The target was a fungal protein with an alkyl hydroperoxide reductase subunit C/thiol-specific antioxidant domain: MSTNKTPGPVQEFDHLVQSASFVFLLYYRGHWCPFCIAHFKQLIAISDEIKAAGGVIAAATAEVPEHLDKFRASTGFSDTVIVDPENELAKHLKKKELLDVAITDSQLYQLRGYKHGLAQPALLVMKRDGTLTSREMNIGGATDRPVLAEVWRNVQKQLRGEDTRATITMILAISTRGSAMV

The starting design was a 64-residue minibinder: GLTATQLIIEVLFFLSFAAENYRGIARRERNGNPMTEEEQRAFDAYVKEQTEFLTREYERVKAQ

This is the structural model for those sequences.
Amino acid sequence: MSTNKTPGPVQEFDHLVQSASFVFLLYYRGHWCPFCIAHFKQLIAISDEIKAAGGVIAAATAEVPEHLDKFRASTGFSDTVIVDPENELAKHLKKKELLDVAITDSQLYQLRGYKHGLAQPALLVMKRDGTLTSREMNIGGATDRPVLAEVWRNVQKQLRGEDTRATITMILAISTRGSAMV
Amino acid sequence: GLTATQLIIEVLFFLSFAAENYRGIARRERNGNPMTEEEQRAFDAYVKEQTEFLTREYERVKAQ
């Protein structure tokens, strides 16, 4: 079967989920977003630990593929980027109740190349069996993003067999106030 | 170069995005979570780059 040489964003995501013990998926707005760039530098700082624990790292975006090289140059991110300009993966994740990626669809974003709307920042950490370890949506605007080192510490606790879902929510709320970790 | 219409769109986008970020930055400061050094550098670089680009395009379009 070779009629489709490019897997769709959902197929790409499903393949990644099956390829590892868990997927660490981070949505970003675009290469132009300075807070996205800073957030991906946080991700890079913990990437070796995630991979050593059996995880696979991926980014996802509604930004058109013509800007991917600029994003990689600005962030240094070298892992998989799922380019999702039709928000096919975002819609799939919402339908499956795995992650509610907010889609902003305005005339300005459409003129900037987001023909099907901008996917806002969101984070999903999910085990191969489909159980959720963490999920976060961009609730407070462009700058309200989870501290990834702190998310990762709670994921590590869950991988050791501890349920910290409520603790993850509390830690992420605290982490918006700085580096003071419990 | 940008057309005059494209320049207006880029200015509106830049101003809208900057305002959103400025409000978010202020909220983080109120909550005791100010911008990190990395975030500040990335935001400053973006503002500088966009300001310089839009200024050049404005002078070019104005001279036509």
């Amino acid at each position: 079967m070779s009629t489709n040489k490019t897997p769709g964003p959902v197929q790409e995501f499903d393949h990644l989920v099956q390829s590892a013990s868990f997927v660490f998926l981070l949505y970003y707005r675009g290469h132009w977003c300075p807070f996205c760039i800073a957030h991906f530098k946080q991700l890079i700082a913990i990437s070796d630990e995630i991979k050593a624990a059996g995880g696979v790292i991926a980014a996802a975006t509604a930004e058109v593929p013509e800007h991917l090289d600029k994003f990689r140059a600005s962030t240094g991110f070298s892992d998989t980027v799922i380019v999702d300009p039709e928000n096919e993966l975002a819609k799939h994740l919402k339908k499956k109740e795995l992650l509610d990626v907010a889609i902003t669809d305005s005339q300005l974003y459409q003129l900037r190349g987001y023909k099907h709307g901008l996917a806002q920042p969101a984070l999903l950490v999910m085990k191969r069996d489909g159980t959720l370890t963490s999920r976060e949506m961009n609730i407070g605007g462009a700058t309200d993003r989870p501290v990834l080192a702190e998310v990762w510490r709670n994921v590590q606790k869950q991988l050791r067999g501890e349920d910290t879902r409520a603790t993850i929510t509390m830690i992420l709320a605290i982490s918006t106030r700085g580096s003071a970790m419990v | 170069g940008l057309t005059a219409t494209q320049l207006i769109i880029e200015v509106l986008f830049f101003l809208s995005f900057a305002a959103e970020n400025y409000r978010g930055i202020a909220r983080r400061e109120r909550n005791g979570n100010p911008m990190t050094e990395e975030e500040q550098r990335a935001f400053d670089a973006y503002v500088k780059e966009q300001t310089e680009f839009l200024t050049r395009e404005y002078e070019r379009v104005k001279a036509q």

The site included a hydrophobic patch around target W32, P34 and F35, a helical stretch from L108 to R112, and loops carrying R29 and G140 to D144. The binder's first helix reached all three regions, while its second helix and connecting loop lay against the patch. All structures and binding effects here were computed, and however plausible, none was measured. Each step modified the best design so far, the incumbent.

The first substitution, M35L, was expected to improve binding. In the binder's loop, both methionine and leucine rested against target F35, so the contacts alone did not explain the gain. Perhaps the shorter, less flexible leucine settled more readily against the ring. This variant became the incumbent.

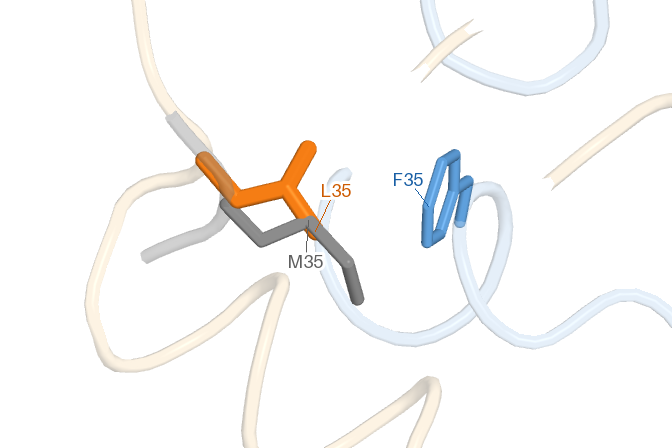
M35L is shown beside target F35, with the old side chain gray, the new one orange and the target blue. Only one of the repeated predictions is pictured each time, with dashes for its possible hydrogen bonds; the description keeps to bonds found in a majority of the models.

Scoring I9L/Y46M suggested essentially unchanged binding, and the incumbent stayed. Leucine took over isoleucine's contact with target L111 on the first helix, and methionine replaced tyrosine against target P34 on the second. Both positions appeared to accept another hydrophobic shape.

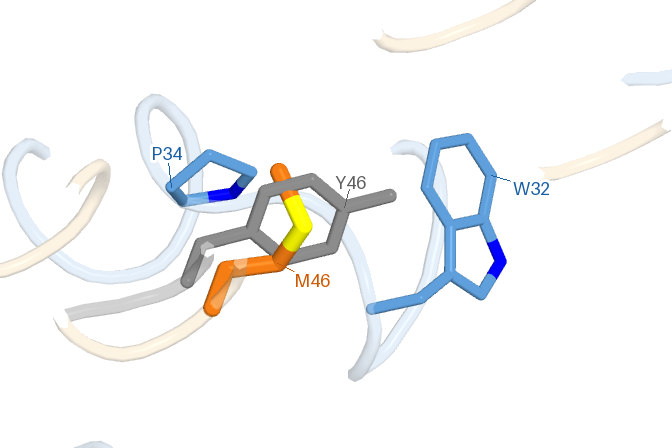
Y46M is shown with target W32 and P34.

L12T/F17S was predicted to outperform the incumbent by a wide margin, and both first-helix substitutions were kept. Threonine met target L108, where leucine had lacked a steady partner. Serine only grazed target W32, giving up phenylalanine's packing across W32, C33 and P34, while binder E20 gained contact with target A142. Removing a bulky ring may have let the helix seat better, though neither substitution was tested alone.

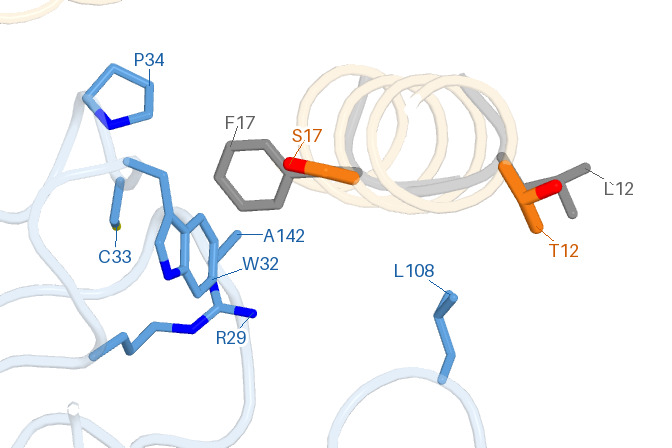
L12T/F17S is shown with target R29, W32, C33, P34, L108 and A142.

The modelled interface after E20L/R27H was less stable, so the pair was dropped. On the first helix, E20 had formed a salt bridge with target R29, and R27 another with target D144. Leucine merely brushed target Y109 and A142, and histidine found no lasting partner. The lost charge pairing was the likely cost.

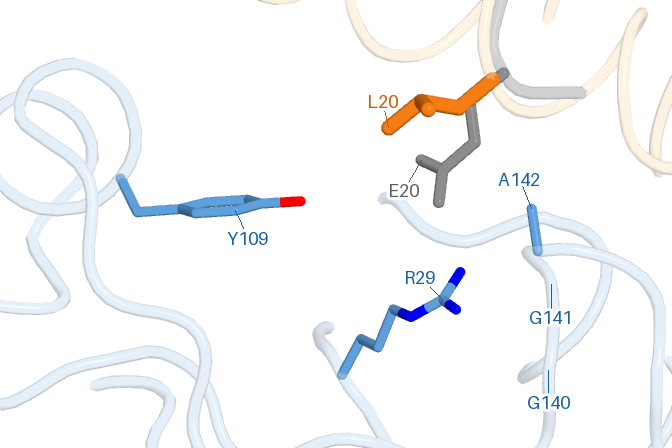
E20L is shown with target R29, Y109 and G140 to A142.

F13H/Y46F was expected to lower affinity sharply. Binder F13 had nestled among target W32, L108, Y109 and R112, and binder Y46 against target W32 and P34. The variant could not be placed reliably, leaving its contacts unknown. A smaller, more polar histidine may have suited that pocket poorly, but losing tyrosine's hydroxyl could also have mattered.

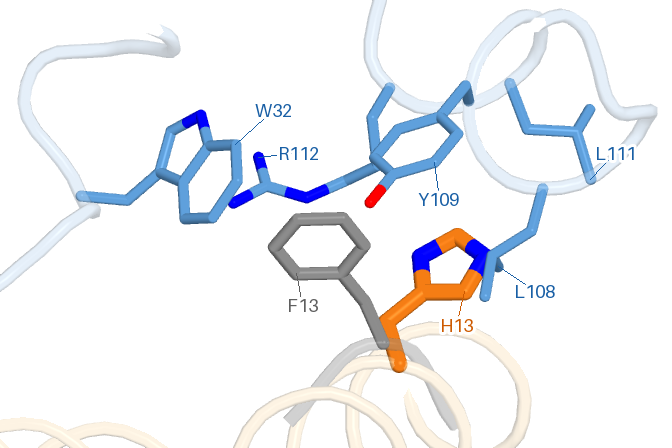
F13H is overlaid on the earlier design's pose, among target W32, L108, Y109, L111 and R112.

A42L/Y46M left predicted binding about where it was and was not retained. On the second helix, A42 had touched target P34, whereas the longer leucine reached target I37, A38 and K41. Methionine kept tyrosine's contact with target P34 but not with W32. A gain and a loss may have cancelled, or both substitutions may have been neutral.

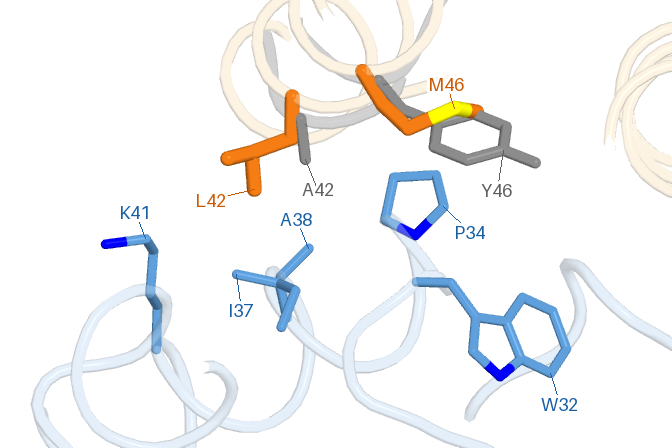
A42L/Y46M is shown with target W32, P34, I37, A38 and K41.

F13L/E20Q was expected to weaken binding greatly. Leucine still reached target L108 and R112 but lost the aromatic partners W32 and Y109. Glutamine replaced the salt bridge to target R29 with hydrogen bonds to R29 and Y109. Binder E10 and T12 also lost their hold on the target, suggesting that the pair had loosened a longer stretch of the first helix.

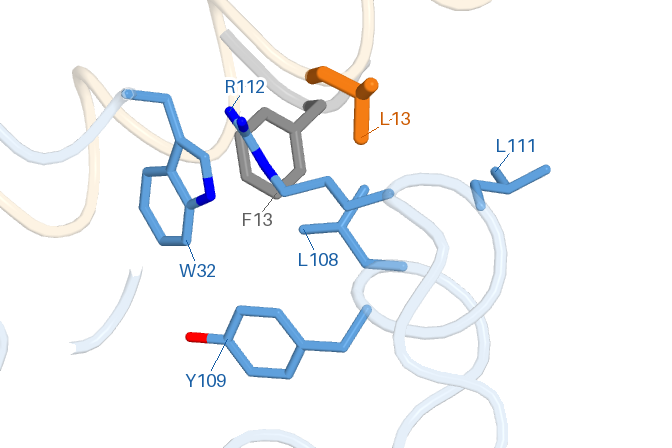
F13L is shown among target W32, L108, Y109, L111 and R112.

Scoring E10W/T12W suggested much poorer binding. Binder E10 had formed a salt bridge with target R112, and T12 had leaned on target L108. The tryptophan at position 10 only skimmed target L111, and the one at 12 made no consistent contact. Extra hydrophobic surface apparently offered little when it had nowhere to pack.

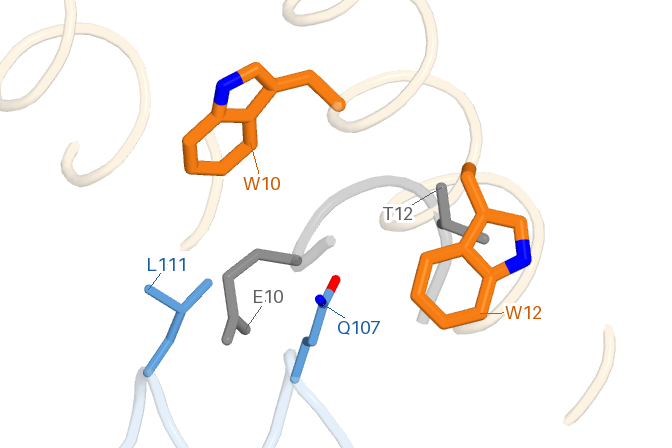
E10W/T12W is shown near target Q107 and L111, with the old binder overlaid on the new pose.

E39N was predicted to fall far behind the incumbent. This second-helix glutamate had lain against target F35, and the asparagine variant yielded no trustworthy placement. Glutamate can pack through the carbons beneath its charged tip, so the shorter asparagine may have lacked reach. It is also less favorable in helices.

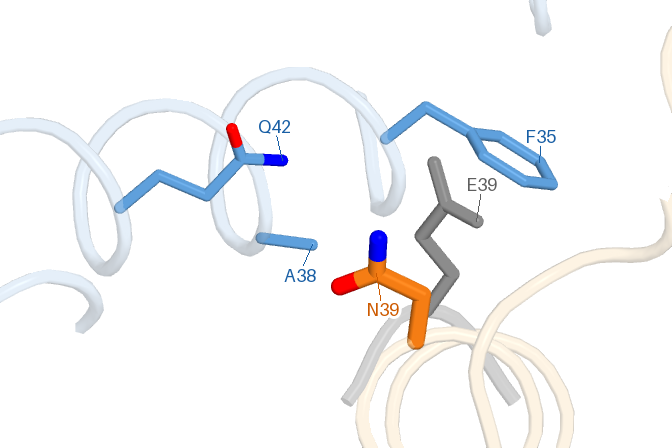
E39N is overlaid on the earlier design's pose, near target F35, A38 and Q42.

After G24H/R28N, the computed interface was far less stable. On the first helix, G24 had sat just within reach of target T143, and R28 had hydrogen-bonded to that residue's backbone. The new arrangement was too uncertain to interpret. Histidine might have crowded the target loop, or asparagine might have fallen short of it.

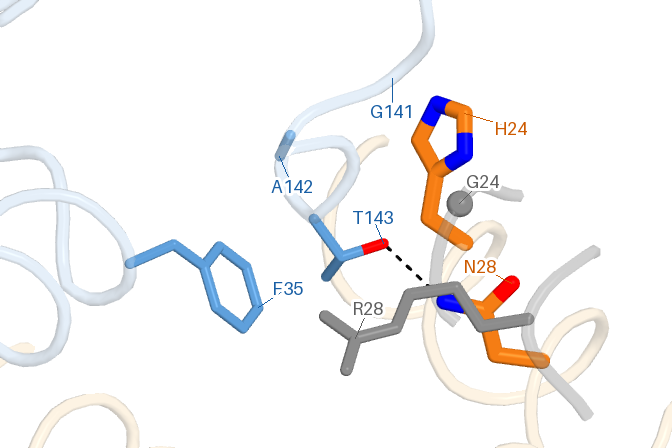
G24H/R28N is shown with target F35, G141, A142 and T143.

N21A/A42L was expected to raise affinity substantially, and it became the incumbent. Alanine preserved asparagine's contact with target F35, offering a small, nonpolar, helix-friendly side chain. Leucine again traded target P34 for I37, A38 and K41, and binder R28 regained packing against target T143. Since A42L had brought no net gain alongside Y46M, either N21A contributed here or Y46M had masked a benefit earlier.

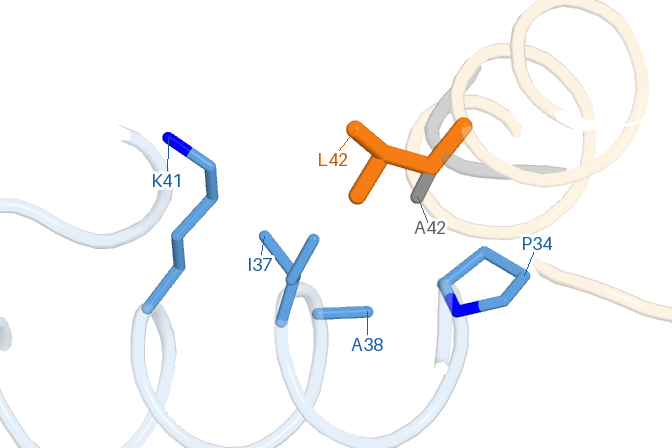
A42L is shown with target P34, I37, A38 and K41.

R28L/F43V greatly weakened predicted binding. Leucine still touched target T143, but its side chain could not hydrogen-bond to the backbone. Valine stayed against target P34 and F35, with less surface to offer than phenylalanine. Binder R27 also lost its salt bridge to target D144, and binder E39 its packing on F35, so the damage may have spread along both helices.

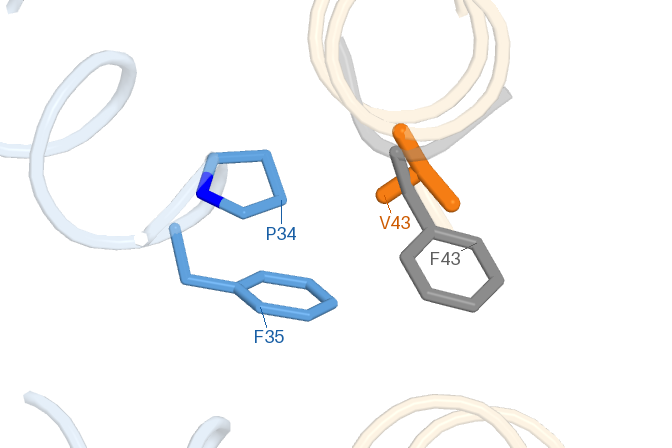
F43V is shown with target P34 and F35.

T5F was expected to leave binding much as it was, and it was not kept. Near the start of the first helix, neither threonine nor phenylalanine made sustained contact with the target, so the added ring presumably had nothing to contribute.

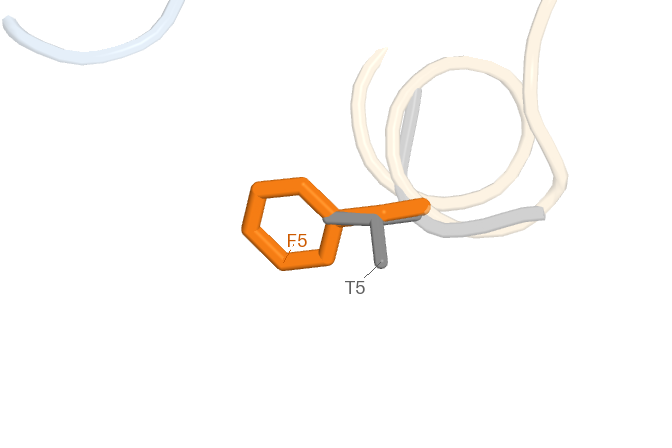
T5F is shown with no target residue close enough to draw.

Scoring I9V suggested little change in binding, and isoleucine stayed. It had touched target L111 and R112, while valine, a carbon shorter, reached only L111. Together with the earlier leucine variant, this implied that modest aliphatic contact with L111 was sufficient.

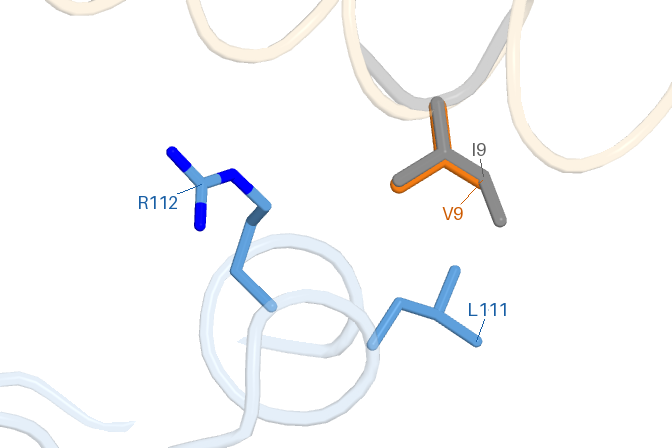
I9V is shown with target L111 and R112.

G24R was predicted to underperform the incumbent. Where glycine had scarcely met target T143, arginine hydrogen-bonded to the backbone of target G140 and G141. However, binder E20 and R28 lost their hydrogen bonds to the same loop, at A142 and T143. The new bonds seemingly did not repay what the larger side chain displaced.

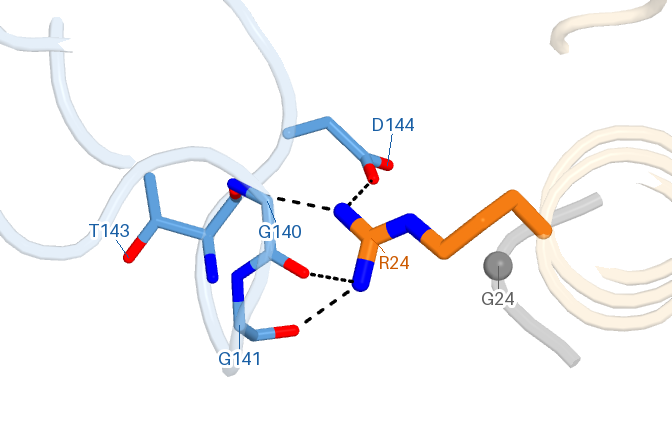
G24R is shown with target G140, G141, T143 and D144.

The modelled interface after L35Y was much less stable. Tyrosine kept leucine's contact with target F35 and extended to target T143, while binder R28 lost its packing there. With leucine also ranking above methionine, this loop position appeared to prefer a compact aliphatic side chain.

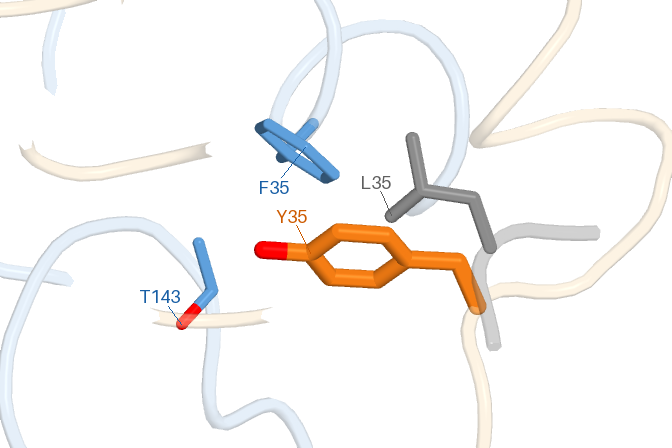
L35Y is shown with target F35 and T143.

The best design overall carried L12T/F17S/N21A/M35L/A42L and was predicted, with a confidently modelled interface, to bind far better than the start: GLTATQLIIEVTFFLSSAAEAYRGIARRERNGNPLTEEEQRLFDAYVKEQTEFLTREYERVKAQ

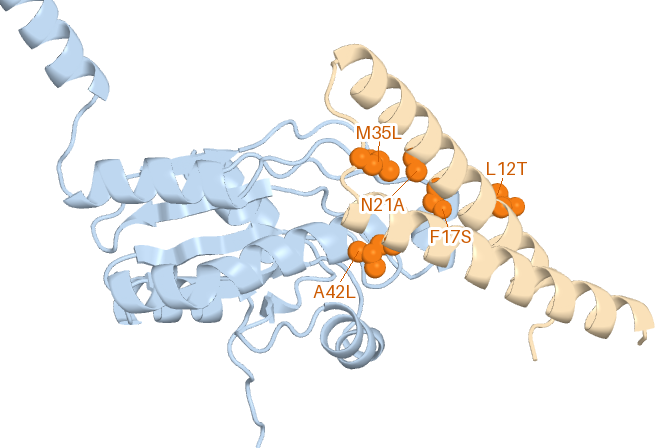
The final complex is shown with the target pale blue, the binder pale orange and the side chains that differ from the start as orange spheres.

Against this target, the predictions favored well-fitted hydrophobic packing flanked by complementary charges. That meant phenylalanine at binder position 13, among target W32, L108, Y109 and R112. Around target P34 and F35, they favored a small A21, a compact L35, a long E39 and an aromatic F43 on the binder, with L42 extending toward target I37, A38 and K41. The preferred polar contacts joined binder E10, E20 and R27 to target R112, R29 and D144, respectively, and binder R28 to the backbone of target T143. Small residues were favored at binder positions 12, 17 and 24. Many of these preferences came from paired substitutions, and only those at 24, 35 and 39 were isolated.

Binder positions 9 and 46 appeared to tolerate other hydrophobic residues, and position 5 made little difference. The predictions argued against removing the salt bridges, replacing binder F13, shortening binder E39, or adding bulk beside the target's G140 to D144 loop, even when that bulk made new contacts.